Side-chain replacements in a nanobody directed at a Nocardia DUF3263 protein

The site on this DUF3263 domain-containing protein from Nocardia posed a problem of mixed chemistry. Its largely helical surface placed aliphatic and aromatic groups, which favor burial, beside glutamates, which are costly to strip of water without a polar partner. A binder had to accommodate both. All structures and binding effects described here were inferred by computation, not observed.

Target sequence: MNQMETELLEFAVAWAPYGGNDDEAFVRFGLSSVQFHARLLRLLHGPAAHVLTHATRAALHRQCSDRLRHVRYENDRPA

Starting nanobody (VHH): QVQLQESGGGLVQPGGSLRLSCAASGRTDNVYLTSWFRQAPGKEREFVAVASWRSGGTFYADSVQGRFTVSRDDAKNTVYLQMNSLKPEDTAVYYCAILKKLEPFNFYNYWGQGTQVTVSS

In silico complex, binder last:
């Protein structure tokens, strides 16, 4: 896991008890809500997730599901 | 590693205002979040507010939204909770906390000793 991915996952872990913080994620990483959560979901499905507790992984999966729920219904997506 | 000292509590009438301070000393590198919790007698400690340590990202409990504001003075390493339109239900001991990263993915909450806020006519 590179340094960018580490910072992104640590940010997500820190904000997980509060349901995330999309505005701060944009300030810190330059990522929209969809971009941030797509990357977070990829990390949660990879080996990096093994450093997290089961509770934290579950909370972050729910957060990603909530933020990405409507993406599958739109084919014209900006960056 | 880091010490937190709250101040500014006291007795105030309903509808009044108070500003709590939380002064941080010691090692404040790798601090991610600062937060306020409160605990009334016989109740569990409850979340009040959270803010990013270095930026303005904030989030509030529903019961205080629109009445309480978190701010920070970076030069003084001090966090504030401005409490307006106080109600008897806000009576509690208020605690500040910071979330600090000690090692990769290893976060620890440091807590202050608390300051009493009493809202009563």

Residues are numbered sequentially along each chain, not by an antibody scheme, and belong to the nanobody unless assigned to the target. Each mutant was made from, and compared with, the best design so far, termed the baseline.

1. The Y32->T/L99->Y/P104->F/F105->Y mutant was assessed against the starting design, and its predicted binding was judged far worse. In CDR1, Y32 had hydrogen-bonded to target E10 and touched target A14. In CDR3, L99 had met target A14, P104 had grazed target E10, and F105 had covered target M1, T6, L9, E10 and V51. No reliable pose emerged, leaving the four effects unresolved.

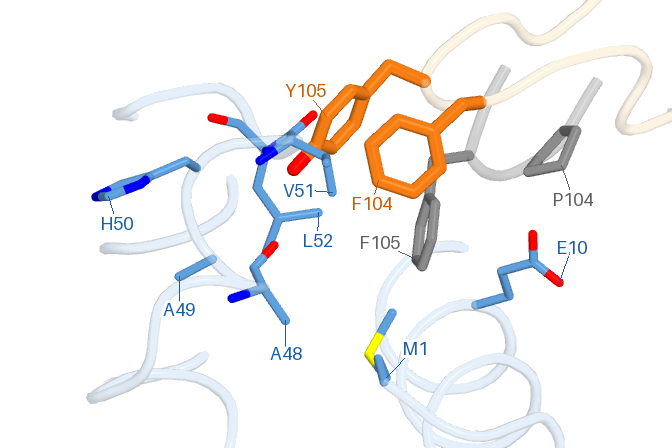
F105->Y and P104->F laid onto the baseline pose near target M1, E10, V51 and L52, with old side chains gray, new ones orange and target residues blue. These views use one predicted model apiece and draw its polar contacts as dashes; the text follows the consensus of the predictions, so the two can differ.

2. Y32->S/G57->A/F59->Y appeared highly detrimental to predicted binding. Serine was probably too short to reproduce the contacts of Y32. In CDR2, G57 had lain at the edge of target W15, N21 and E24, and F59 against target Y18. Both gained bulk, but the mutant could not be placed with confidence.

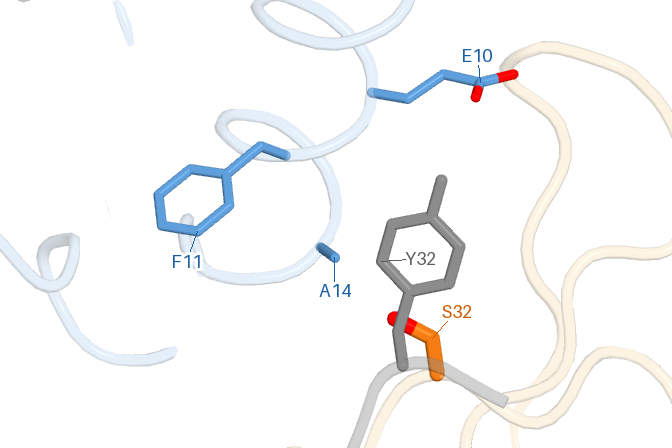
Y32->S beside target E10, F11 and A14.

3. When F105->S was modeled, the complex was greatly destabilized. F105 had supplied broad nonpolar contact, plus a backbone hydrogen bond to target E10. Although the new pose was uncertain, this lone replacement suggested that a small polar side chain could not cover the patch around target L9 and V51.

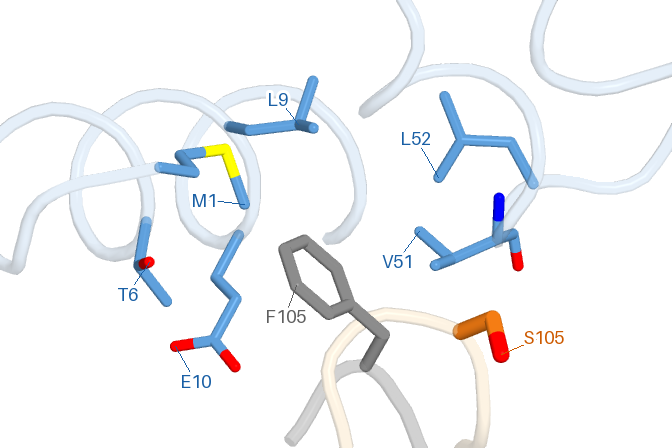
F105->S superimposed on the baseline pose, with target M1, T6, L9, E10 and V51.

4. The expected effect of A51->I on affinity was strongly detrimental. A51, in CDR2, had only brushed target W15, so its contacts did not explain the loss of a dependable pose. The larger, branched side chain may have disturbed the nanobody's own packing.

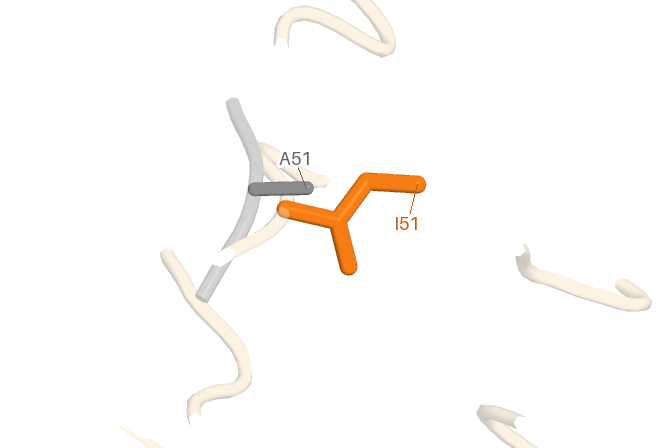
A51->I, with no target residue close enough to be drawn.

5. The modeled interaction of Y32->A/S52->T/P104->R/F105->A lost much strength against the baseline. The alanines removed two interface rings, threonine altered a CDR2 serine that had hydrogen-bonded to target E24, and arginine replaced a rigid proline. No pose was well defined. Truncation of F105 was a plausible contributor, given mutant 3.

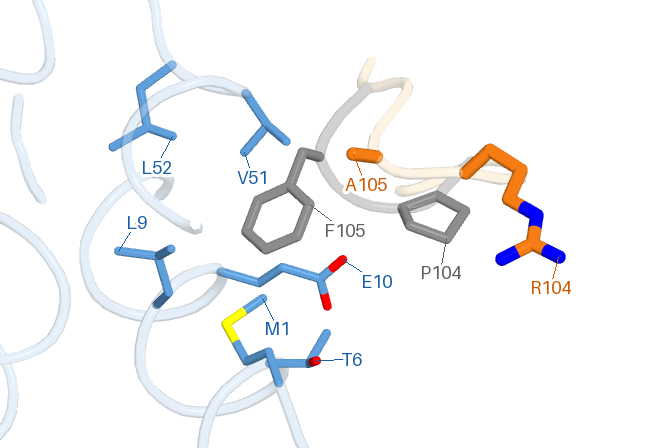
F105->A and P104->R overlaid on the baseline pose near target T6, L9, E10 and V51.

6. The L33->F/G57->R/F105->L mutant was compared with the baseline, and its computed binding was judged worse. L33, in CDR1, had rested against target A14, W15 and Y18. Positions 33 and 105 stayed hydrophobic while changing size, and position 57 gained a charge. Without a trustworthy pose, none could be singled out.

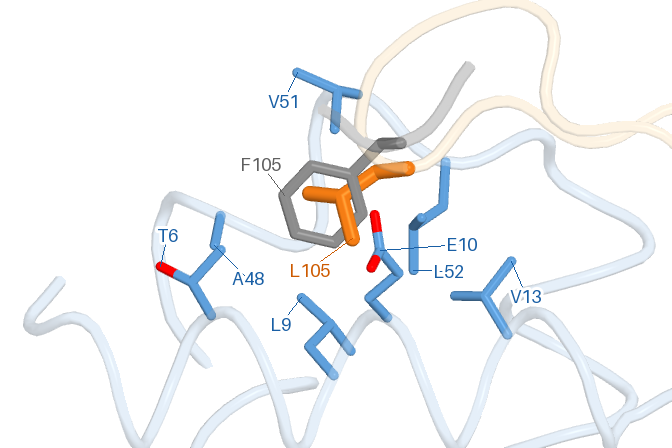
F105->L among target T6, L9, E10, V13 and V51.

7. L33->R/G57->A/F59->M/F107->K appeared very damaging to predicted binding. L33 and the CDR3 residue F107, which had contacted target E10, V13 and A14, both became cations, while position 59 lost its ring. Charge over so nonpolar a surface was probably costly, although the geometry remained undetermined. The starting design was still the baseline.

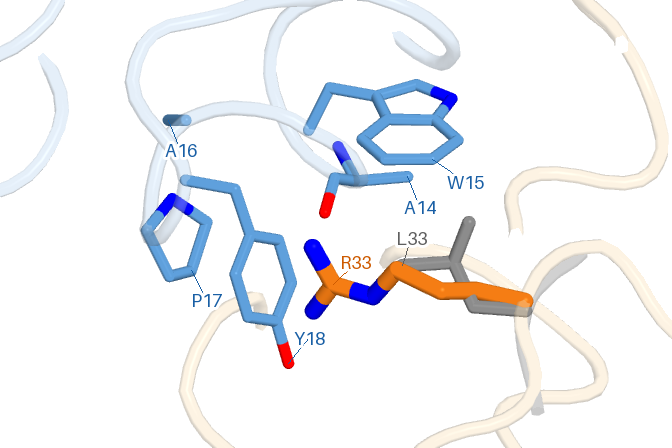
L33->R laid onto the baseline pose beside target A14, W15, P17 and Y18.

8. When L33->F/N106->R/N109->L was modeled, the complex was stabilized, and this mutant became the baseline. F33 retained the contacts of leucine with target A14, W15 and Y18. In CDR3, R106 and L109 made slight new contacts, with target V51 and with target P17 and Y18 respectively. Target Y18 lost F59 but gained a hydrogen bond from S35 and packing from S35 and framework F37. Better enclosure of this tyrosine may have outweighed the loss of the hydrogen bonds from S52 and S55 to target E24, though no replacement was isolated.

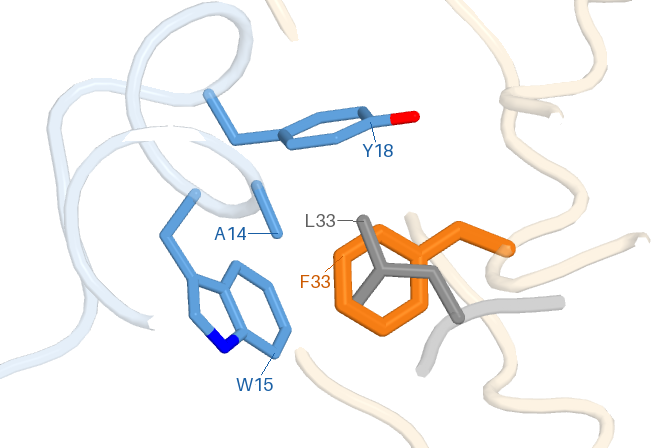
L33->F against target A14, W15 and Y18.

9. The expected effect of W53->R/Y108->E on affinity was beneficial, and both replacements were carried forward. Neither position, in CDR2 and CDR3 respectively, touched the target consistently before or after. The only new feature, R54 approaching the like-charged target R28, should have been repulsive, so the contacts left the gain unexplained.

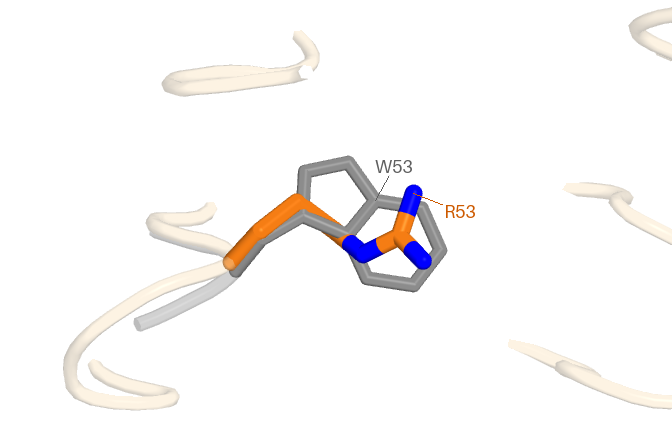
W53->R, with no target residue within drawing range.

10. The predicted interaction of F33->L/F105->L/E108->Y was much weaker than that of the baseline. Two retained replacements were reversed, and F105, which by then also reached target L52, was made smaller. No settled pose resulted. Shrinking two hydrophobic contacts together may have cost too much buried surface.

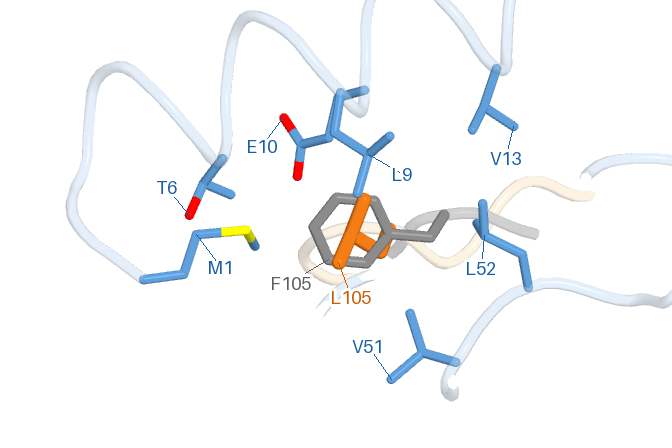
F105->L near target M1, T6, L9, E10, V51 and L52.

11. Set against the baseline, F33->Y/L99->M/K101->I/P104->N was predicted to bind far worse. In CDR3, isoleucine could not replace the salt bridge from K101 to target E10. The other replacements added a hydroxyl beside the target's aromatic residues, changed a contact with target A14 and loosened the loop. Any could have mattered, since the binding mode was unresolved.

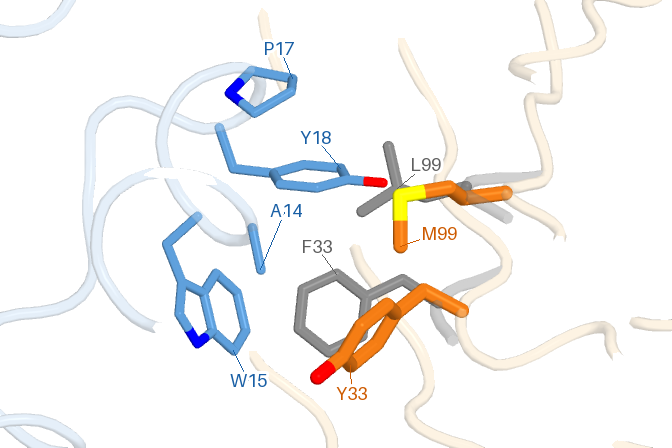
F33->Y and L99->M superimposed on the baseline pose, with target A14, W15, P17 and Y18.

12. L99->Y alone appeared severely detrimental to modeled binding. Leucine had fitted against target A14, whereas tyrosine yielded no credible pose. Space over this small target residue probably suited a compact aliphatic group better than a phenol ring, consistent with mutants 1 and 11.

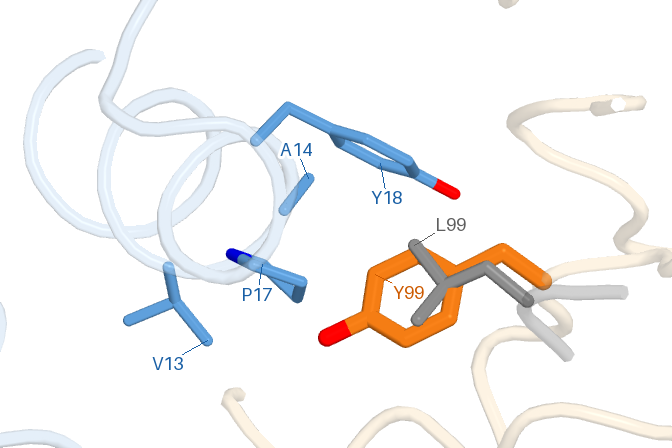
L99->Y near target V13, A14, P17 and Y18.

13. When T34->S was modeled, the complex became more stable, and the mutant was adopted as the baseline. Neither side chain at this CDR1 position engaged the target steadily. Removing a methyl group may have helped the flanking F33 and S35 to settle, but the contacts offered no explanation.

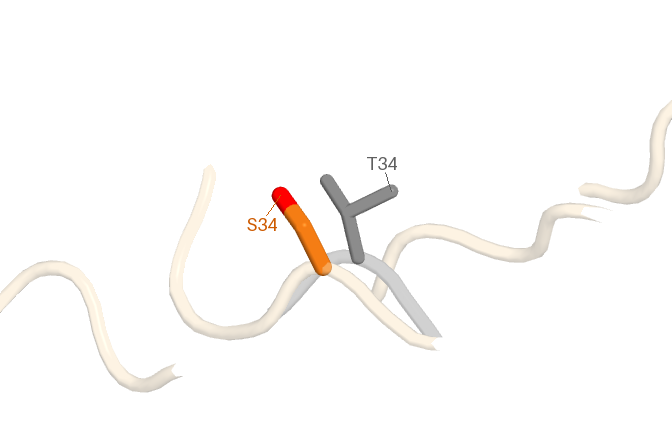
T34->S, with no target residue near enough to appear.

14. The expected effect of P104->R/F107->L on affinity was detrimental. Where proline had only grazed target E10, R104 formed a salt bridge with it and also met target T6. However, L107 kept target A14 while losing target E10 and V13, and both the K101 salt bridge and the F105 backbone hydrogen bond to target E10 disappeared. The new ion pair seemingly displaced an existing network instead of adding to it.

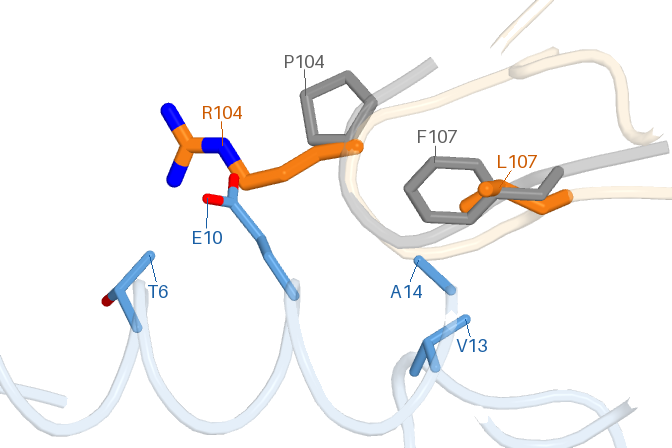
F107->L and P104->R with target T6, E10, V13 and A14.

15. The computed interaction of F59->S/F107->M fell far below baseline strength. F59 had by then lain against target N21, which serine scarcely reached. M107 preserved contact with target E10, V13 and A14, yet the F105 backbone hydrogen bond was again lost. The ring of F107 may have helped to position CDR3, although neither mutant 14 nor this one isolated it.

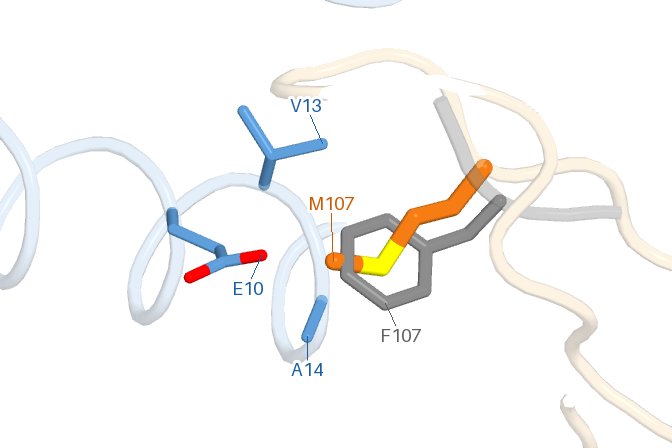
F107->M against target E10, V13 and A14.

16. The T58->N mutant was evaluated against the baseline, and its predicted binding was judged about equivalent. This CDR2 position made no stable target contact with either small polar residue, which probably accounted for the tolerance. T58 was retained.

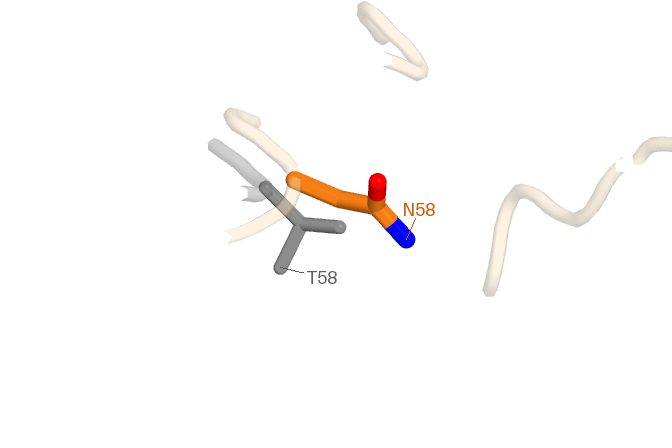
T58->N, with no target residue close enough to be shown.

17. Y32->R/S55->G/F59->E appeared markedly detrimental to predicted binding. Charged groups replaced the rings that had met target A14 and N21, and glycine removed a CDR2 side chain that had skimmed target E24. That target carboxylate might have repelled E59, but no pose was firm enough to show it.

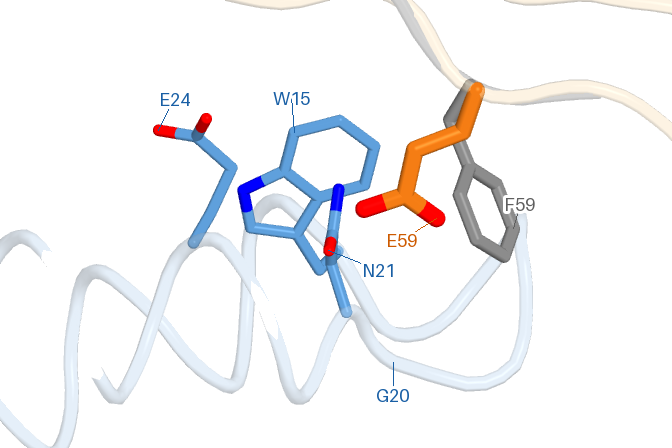
F59->E overlaid on the baseline pose near target W15, G20, N21 and E24.

18. When N30->G/S52->D/G57->R/F105->L was modeled, the complex was stabilized, and all four replacements entered the baseline. Unlike the glycine before it, R57 lay against target E24 and formed a salt bridge. This possibly offset D52, which brought a like charge near the same carboxylate. Position 30, in CDR1, remained out of contact. L105 kept target L9, E10 and V51 but gave up target M1 and T6 and the backbone hydrogen bond. All three replacements of mutant 6 were now present, suggesting that their value depended on the surrounding sequence.

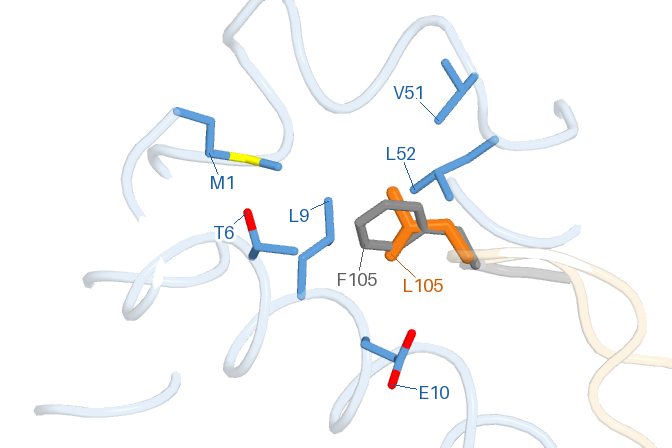
F105->L with target M1, T6, L9, E10, V51 and L52.

19. The expected effect of Y32->F/F33->L/R57->M/L105->V on affinity was highly detrimental. Methionine could not maintain the salt bridge to target E24, positions 33 and 105 offered less hydrophobic surface, and position 32 lost its hydroxyl. With no reliable pose, these losses could not be ranked, and the baseline stood.

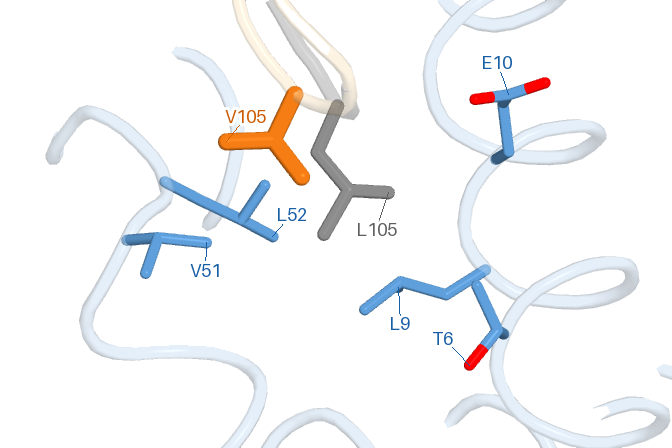
L105->V laid onto the baseline pose near target T6, L9, E10, V51 and L52.

The best design overall was mutant 18, which had a confidently modeled interface and was predicted to bind far better than the start. It carried N30->G/L33->F/T34->S/S52->D/W53->R/G57->R/F105->L/N106->R/Y108->E/N109->L.

Final sequence: QVQLQESGGGLVQPGGSLRLSCAASGRTDGVYFSSWFRQAPGKEREFVAVADRRSGRTFYADSVQGRFTVSRDDAKNTVYLQMNSLKPEDTAVYYCAILKKLEPLRFELYWGQGTQVTVSS

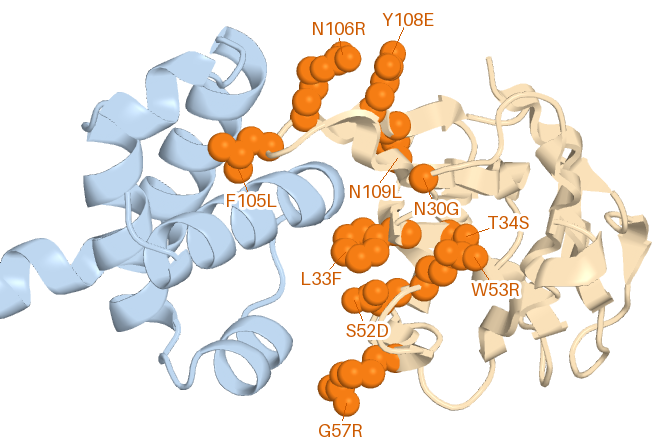
The whole final complex, with the target pale blue, the nanobody pale orange and side chains that differ from the start as orange spheres.

The predictions favored a hydrophobic center flanked by two salt bridges. Target A14, W15 and Y18 were best served by phenylalanine at position 33, with F37, F47 and V50 enclosing target Y18 and S35 hydrogen-bonding to it. Y32, L99 and F107 surrounded target A14, while F59 met target W15, N21 and E24. Position 105 called for a sizeable hydrophobe against target L9 and V51, either phenylalanine or, in a suitable context, leucine. Cations at positions 101 and 57 complemented target E10 and E24.

The clearest changes to avoid, each modeled alone, were serine at 105, tyrosine at 99 and isoleucine at 51. Evidence from combined replacements also argued against removing the rings at 32, 59 and 107, placing charge on the hydrophobic center, or adding a competing cation at 104. Positions outside the interface also mattered, with the predictions favoring serine at 34 and the pair R53 and E108.